# Design review of a minibinder against a Curtobacterium pentapeptide repeat protein

The site on this target, a pentapeptide repeat-containing protein from an unclassified Curtobacterium, posed a problem of mixed chemistry. Its N-terminal strands and loops offered backbone groups for hydrogen bonding, but their side chains interleaved hydrophobic groups with charged ones, mostly arginines. A binder had to pair with that backbone while accommodating both kinds of neighbor.

Target sequence: MLRAVSSAWREVRIAAGRVGSAELHDSSLASVEFVGMKLGFVNLRASTLTDVVFRDCVIDEIDIADARLLRVSFPGSTVREFAGTNTRIEDVDLRGADLDRLERLDGMRGATIGGEQLFTLAPLLAAQAGYRLE

Starting design, a minibinder of 94 residues: RRVVRQDSGIIGLTAVAVEDDDGNTTVTIDAVGPDGSVLNKIPLTVPAPLVDMRLQDNADGDSATLVITFDNDDDDDDDEPLPIEIRDPRYRRN

Computed backbone of the complex, before any changes:
């Protein structure tokens, strides 16, 4: 477990770490890159992210409740759950992420996805729209 | 009670590691710009003993790499490095 609560990150690249969880709530991240990391649970509640990249990461759950995201992307990353309400996002790009195991997509209204990802997301999106999938 | 301090001469970066009696390590990473503004303040805590911490200015002249090695009892391998690269705050755009 990695803990850096109420922290300020600027122009930082962190790589190749294996942490079971990352506690980063109430933090400010500007121009930050996480590369090749295994991040079981990432707590970003009430955080501000600007120009943040999760490259080639494996993320089980990322909690963005009350967070603000500007220019955030997940190239080459796997994410199982996006969690959180009351989010503000702009220019959040999910293209290049592996969403095959995605089980929850909360708080990401307005994020950019690719056409191939749409096929992967269709059952989840249909369920969110109120259709039953059997 | 173990305290390890590393400083960058180029970018105003200080990293101080303190290991407590329970084997938890807190690394405080601070970077201050030329005008005295606080650019980084990262109180990184890991529940593992500290093996080593090294800070080296990178060859590009505008960044430094902090490598923190922890004794990870949850793996067969004991030591897991955590490299953190921090860029010169003068790349900041006004």
């Amino acid at each position: 477990m990695l803990r850096a609560v109420s922290s300020a990150w600027r122009e930082v690249r962190i790589a190749a770490g294996r942490v079971g969880s990352a506690e980063l709530h109430d933090s400010s991240l500007a121009s930050v890159e996480f590369v090749g990391m295994k991040l079981g649970f990432v707590n970003l509640r009430a955080s501000t992210l600007t120009d943040v990249v999760f490259r080639d990461c494996v993320i089980d759950e990322i909690d963005i409740a009350d967070a603000r995201l500007l220019r955030v992307s997940f190239p080459g990353s796997t994410v199982r759950e996006f969690a959180g309400t009351n989010t503000r996002i702009e220019d959040v790009d999910l293209r290049g992420a592996d969403l095959d195991r995605l089980e929850r997509l909360d708080g990401m209204r307005g994020a950019t996805i690719g056409g191939e990802q749409l096929f992967t997301l269709a059952p989840l999106l249909a369920a969110q729209a109120g259709y039953r999938l059997e | 009670r173990r305290v390890v301090r590393q400083d960058s001469g180029i970018i105003g970066l200080t990293a101080v590691a303190v290991e407590d009696d329970d084997g938890n390590t807190t690394v405080t990473i601070d970077a201050v710009g030329p005008d005295g503004s606080v650019l980084n303040k990262i109180p990184l805590t890991v529940p593992a003993p500290l093996v080593d911490m090294r800070l080296q200015d990178n060859a590009d002249g505008d960044s430094a790499t902090l490598v923190i090695t922890f004794d990870n009892d949850d793996d067969d391998d004991d030591d897991e490095p955590l490299p953190i690269e921090i860029r010169d705050p003068r790349y900041r755009r006004n």

All structures and binding outcomes here were computed rather than measured, so read them as predictions.

The starting design met the site mainly through two strands. Binder strand 4 and the loop after it, from N40 to P47, lay along the target between M1 and R10, while binder strand 7, from E80 to R87, followed the target between E11 and R18. Below, target residues are labeled as such, and all others belong to the binder.

1. D75F+P81M+P83V: predicted to be a better binder than the starting design. In a loop, D75 had made no lasting contact, whereas F75 rested against target R18. On strand 7, M81 only grazed target A15, A16 and G17, and V83 kept the backbone hydrogen bond to target A15 while losing the proline's packing there. L82 also gained contact with target L2. Removing the prolines may have let the strand take a more regular shape, but no mutation was tested separately. All three were carried forward.

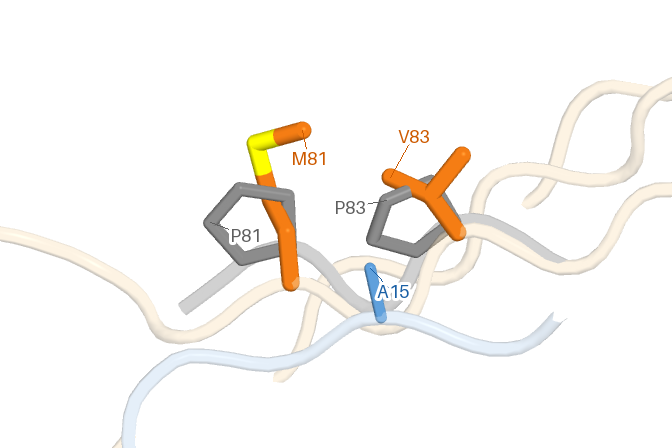
P83V and P81M with target A15, showing old side chains in gray, new ones in orange and the target in blue. Throughout, dashed lines are the polar contacts of just the one model drawn; the description keeps to bonds found in a majority of the models.

2. Relative to the best design so far, V83Q was predicted to bind about the same. Valine and glutamine both made the backbone hydrogen bond to target A15, suggesting that this strand 7 position contributed mostly through its main chain. V83 stayed.

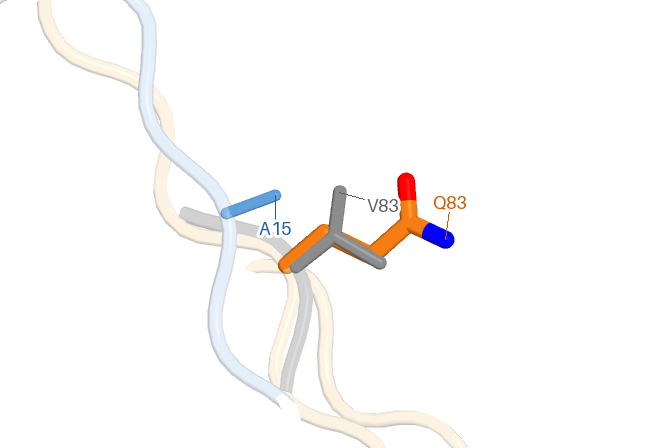
V83Q beside target A15.

3. In the model, N72H appeared to leave the binder no better or worse at binding the target. The loop asparagine had only brushed target R18, and histidine made no persistent contact, so there was probably little to lose. The mutation was not kept.

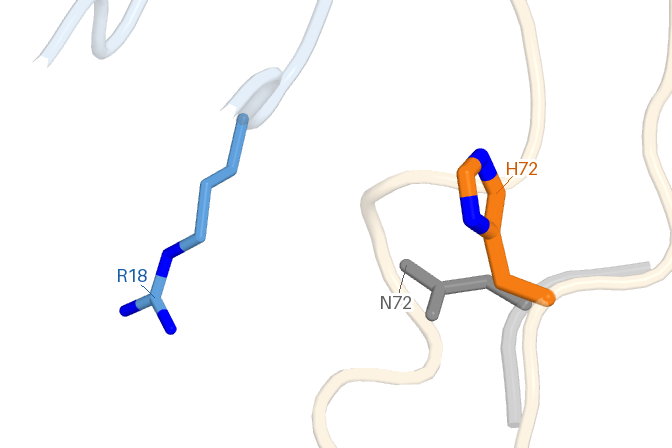
N72H with target R18.

4. With F75Y+I84D+E85D applied, predicted binding was greatly reduced, and the binder could not be placed reliably on the target. Previously F75 had lain against target R18, I84 had packed against target I14, and E85 had paired with the backbone of target R13. Putting a carboxylate against an isoleucine was a plausible cause, as was placing adjacent aspartates, which form strands poorly, in strand 7. The set was discarded with its separate effects unresolved.

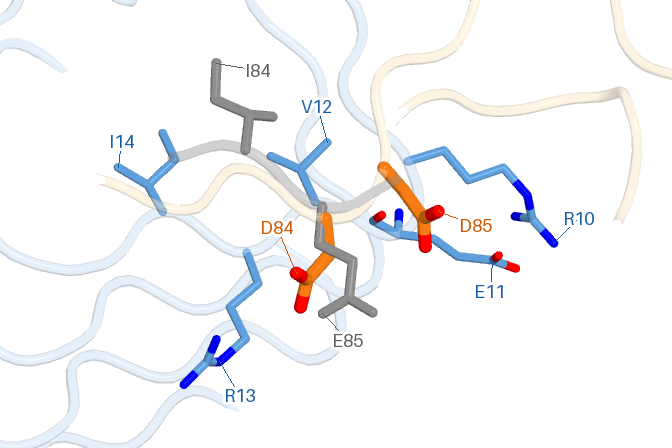
I84D and E85D with target R10, E11, V12, R13 and I14.

5. E80K: probably a neutral change, according to the prediction. At the start of strand 7, E80 had packed against target R18 and formed a salt bridge with it, and lysine kept neither interaction. That even a charge reversal was tolerated suggested this ion pair was worth little, perhaps because water competed for it. E80 was retained.

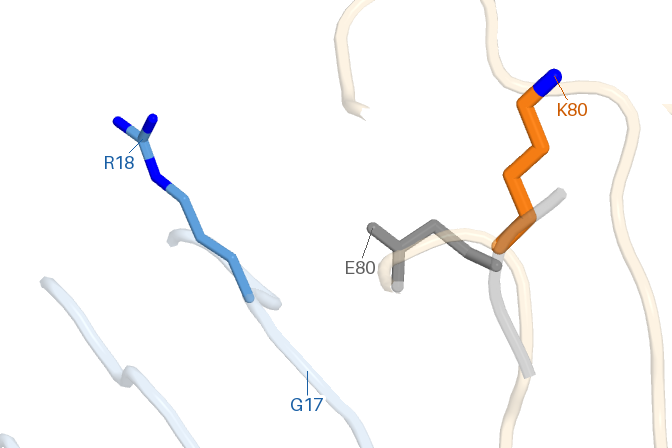
E80K with target G17 and R18.

6. Compared with the best design so far, R87V was expected to bind worse. The backbone hydrogen bond from this end of strand 7 to target E11 survived, and L44 even gained contact with target W9, so the contacts did not explain the loss. Arginine may have offered a longer-range attraction to target E11, although no salt bridge was seen. R87 stayed.

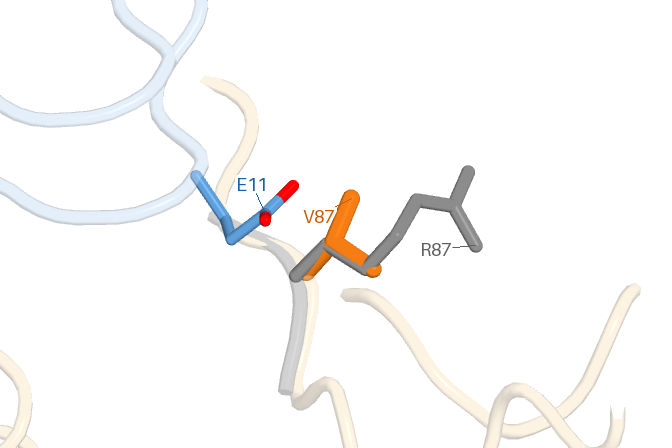
R87V beside target E11.

7. In the model, G9A+V51I+Q56V+L82Y appeared to leave the binder better at binding the target. Position 9 in a loop and positions 51 and 56 on strand 5 had no stable target contact before or after. On strand 7, L82 had touched target L2 and A16, and the larger tyrosine reached target I14 and V19 as well. Fuller coverage of this hydrophobic patch was the likeliest explanation, though this trial alone could not assign credit. All four mutations were carried forward.

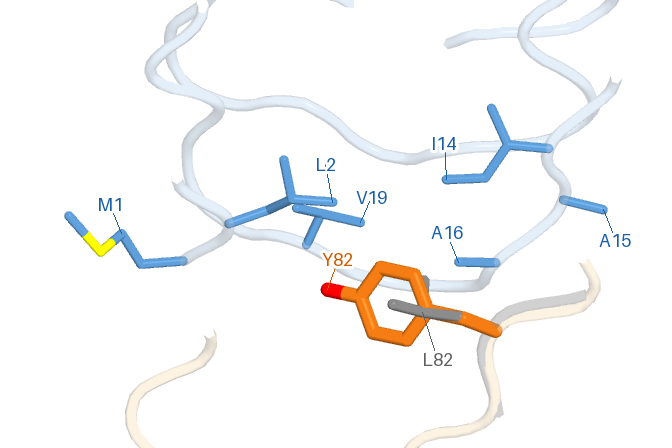
L82Y among target M1, L2, I14, A15, A16 and V19.

8. With K41L+V46I+F75Q+E85I applied, computed binding fell sharply, and no dependable model of the complex emerged. On strand 4, K41 had paired with the backbone of target A8 and V46 had skimmed target M1. F75 had rested on target R18, and E85 had paired with target R13. Exchanging charged residues for hydrophobic ones on both binding strands may have disturbed their alignment, but the cause remained uncertain. None was kept.

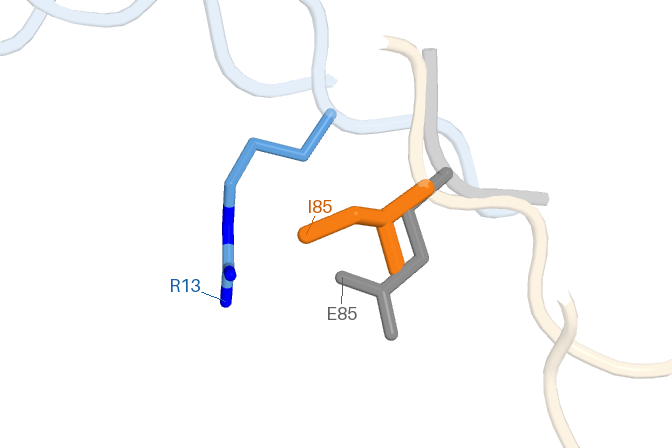
E85I with target R13.

9. I42V+Y82F+E85K+R87P: predicted to be a far worse binder, with no trustworthy bound arrangement. Proline lacks an amide hydrogen and could have broken the backbone pairing of position 87 with target E11, while K85 would have put a positive charge beside target R13. The other mutations shortened the side chain against target W9 and removed the hydroxyl from the ring against target L2, A16 and V19. Any of these might have contributed, and all were dropped.

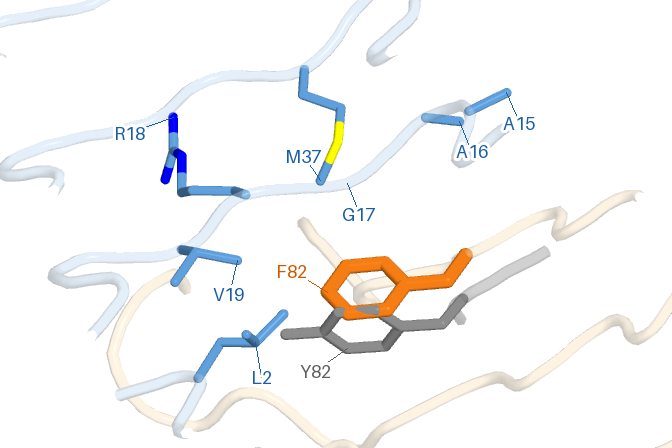
Y82F with target L2, A15, A16, G17, R18, V19 and M37.

10. Relative to the best design so far, L39F+I42R+F75L+E85D was predicted to bind far worse, and its position on the target was unresolved. I42 on strand 4 had packed against target W9, so arginine would have brought charge into a hydrophobic contact. However, the set also altered the light touch of L39 on target A8 and R10, the packing of F75 on target R18, and the residue paired with target R13. It was rejected without a single cause being identified.

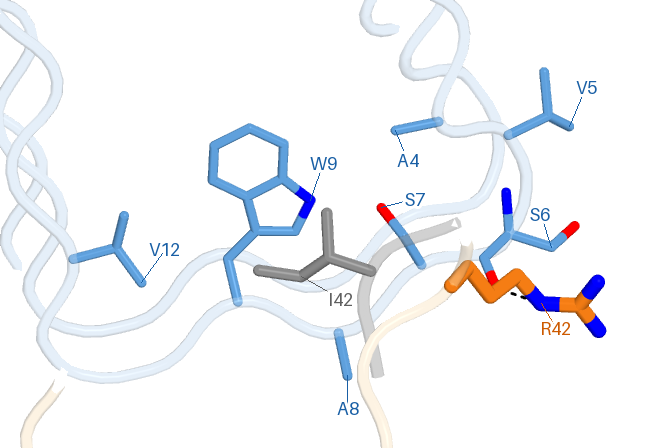
I42R with target A4, V5, S6, S7, A8, W9 and V12.

11. In the model, D88N appeared to make the binder better at binding the target. This loop position, just past strand 7, had no sustained target contact with either side chain, and neighboring P89 lost its packing against target R10. The contacts therefore did not account for the gain. Removing a negative charge may have eased repulsion from target E11 or changed the loop's shape. N88 was carried forward.

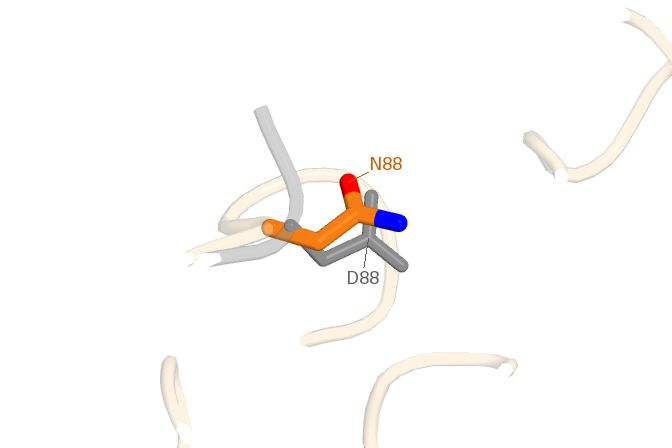
D88N, with no target residue near enough to be drawn.

12. With E85I applied, binding to the target was expected to be reduced. E85 had formed both a backbone hydrogen bond and a salt bridge with target R13. Isoleucine kept the backbone bond and packed against the arginine, but could not pair with its charge. Since isoleucine generally suits strands, the lost salt bridge was the likely cost, in contrast to the dispensable one at E80. E85 stayed.

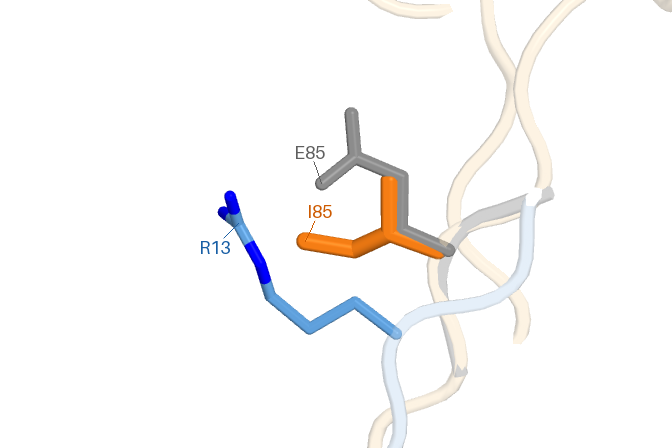
E85I beside target R13.

13. K41M+I42L+L44Y+V83Y: a far worse binder in the prediction, which gave no reliable placement. K41 and V83 had made backbone bonds to target A8 and A15, respectively, while I42 had packed against target W9 and L44 against target L2. Position 83 had already tolerated glutamine, which cast some suspicion on strand 4, where altered branching and a bulky ring might have fitted poorly. The set was discarded.

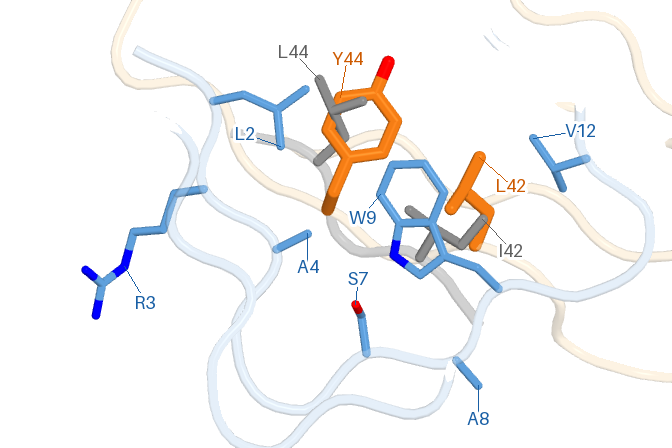
I42L and L44Y with target L2, R3, A4, S7, A8, W9 and V12.

14. Against the best design so far, N40D+I42L+N72I+M81Y was computed to bind far worse, and the bound geometry was uncertain. N40 on strand 4 had packed against target R10 and hydrogen bonded to its backbone, whereas N72 and M81 had little or no contact. Aspartate lacks the side-chain donor of asparagine, and leucine at position 42 may have met target W9 less snugly, but neither effect was isolated. Nothing was carried forward.

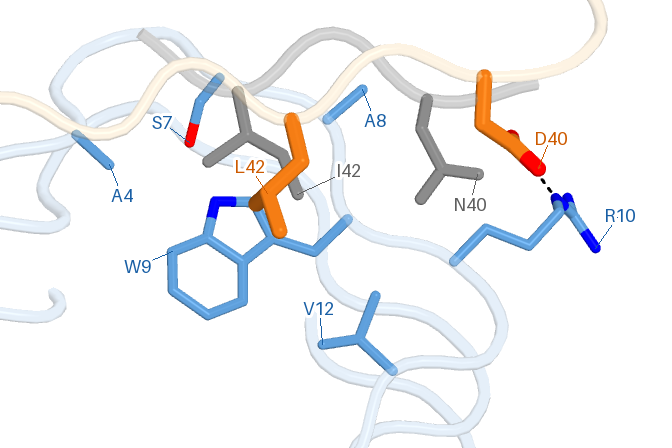
N40D and I42L with target A4, S7, A8, W9, R10 and V12.

15. In the model, L44R+T45E+F75Y appeared to leave the binder much worse at binding, without a credible docked structure. L44 had packed against target L2, and T45 had paired with the backbone of target R3. By this stage F75 no longer held a steady contact, so the new charges on strand 4, particularly arginine facing a leucine, were the more likely cause. The mutations were dropped.

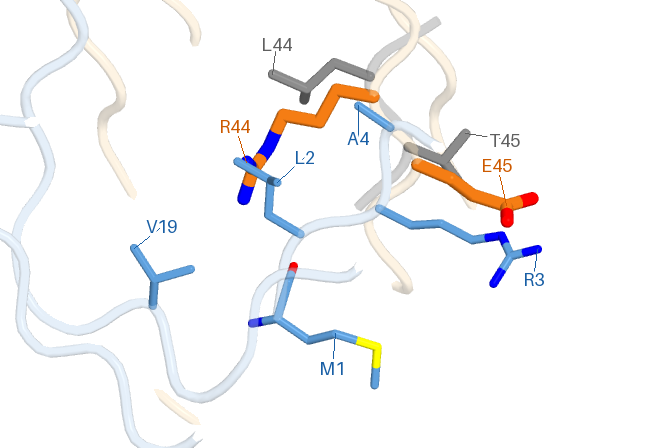
L44R and T45E, laid onto the earlier design's pose, with target M1, L2, R3, A4 and V19.

16. With N40V+P47R+E80D+Y82A applied, modeled binding was greatly reduced. V40 still touched target R10 but lost the hydrogen bond to its backbone. A82 only skimmed target A15 and A16, giving up the tyrosine's packing against target L2, A16 and V19, and D80 lost already faint contacts. In the loop, R47 kept contact with target M1 and added a backbone bond to it, which apparently could not offset the losses. The set was rejected.

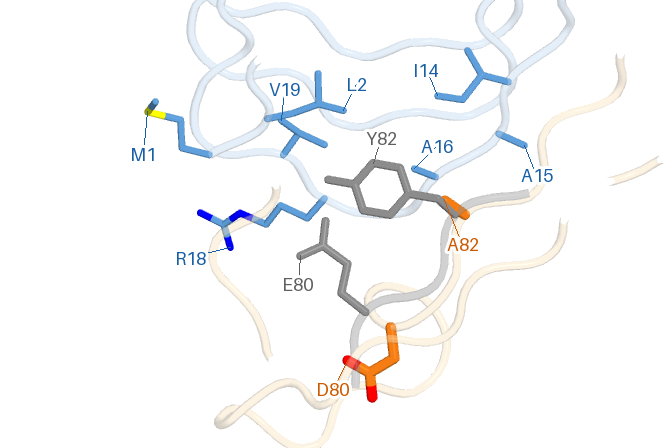
Y82A and E80D with target M1, L2, I14, A15, A16, R18 and V19.

17. Y82L: predicted to be a worse binder. Leucine still met target L2 and A16 but no longer reached target V19. This reversal isolated one mutation from trial 7 and supported the inference that the larger ring helped by spanning more of the hydrophobic patch. Y82 stayed.

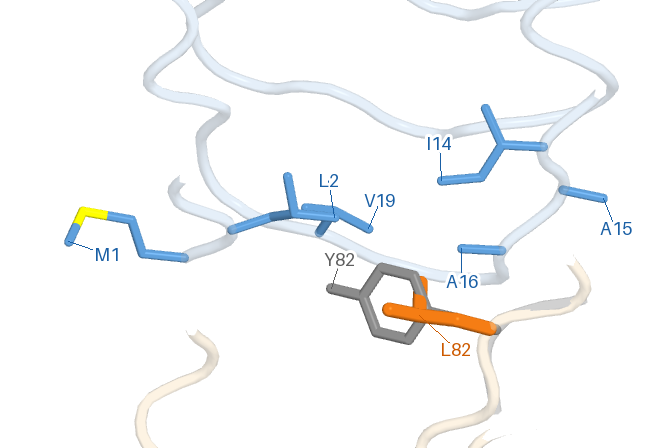
Y82L among target M1, L2, I14, A15, A16 and V19.

18. Relative to the best design so far, L39F+L44Q+P47Y+E85D was expected to bind far worse. F39 packed against target R10, and Q44 and Y47 preserved the contacts with target L2 and M1. D85 kept its backbone bond to target R13 but lost the salt bridge, and I86 came away from target V12. Aspartate may have been too short to reach the charge, and glutamine too polar a partner for leucine, though their shares could not be separated. None was kept.

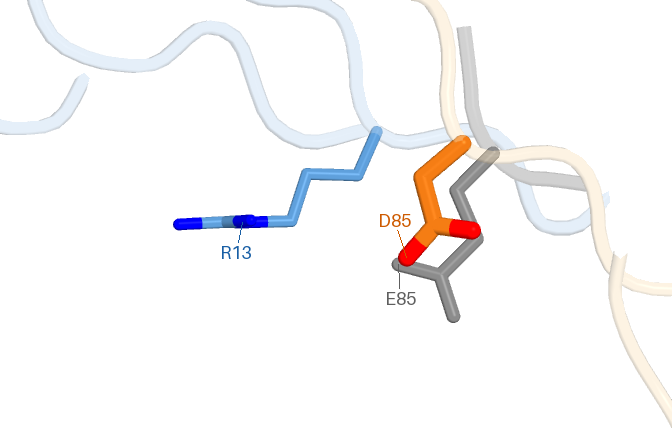
E85D beside target R13.

The best design overall came from trial 11 and carried G9A+V51I+Q56V+D75F+P81M+L82Y+P83V+D88N. It was predicted to bind far better than the starting design, and its interface was modeled with confidence.

Final sequence: RRVVRQDSAIIGLTAVAVEDDDGNTTVTIDAVGPDGSVLNKIPLTVPAPLIDMRLVDNADGDSATLVITFDNDDFDDDDEMYVIEIRNPRYRRN

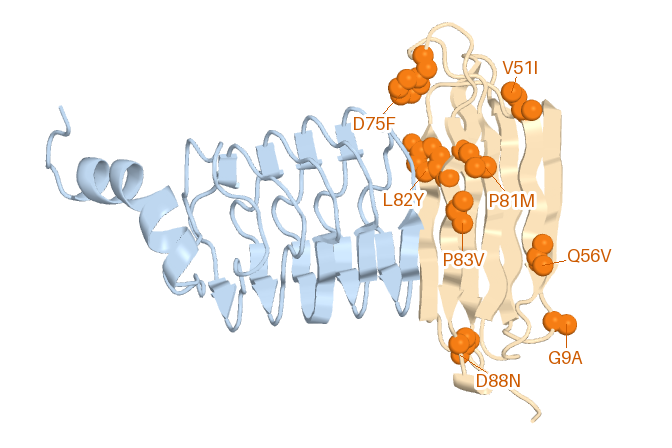
The final complex, with the target in pale blue, the binder in pale orange and side chains that differ from the start as orange spheres.

For this target, the predictions favored two strands paired with its backbone, through binder positions 41 and 45 on one and 83, 85 and 87 on the other. Single mutations supported tyrosine over leucine at position 82, against target L2, A16 and V19, and glutamate at 85, opposite target R13. They also favored arginine at 87 and asparagine at 88, for reasons the contacts left open. Positions 72, 80 and 83 each tolerated a substitution.

The favored design also kept hydrophobic side chains against hydrophobic partners: I42 on target W9, L44 on target L2, P47 on target M1, I84 on target I14 and I86 on target V12. N40 supplied a hydrogen bond to the backbone of target R10. Support for these was less direct, resting on the structures and on combined mutations. On that evidence, the predictions argued against charged or polar residues at 42, 44 and 84, proline within strand 7, a small side chain at 82, and giving up the salt bridge to target R13.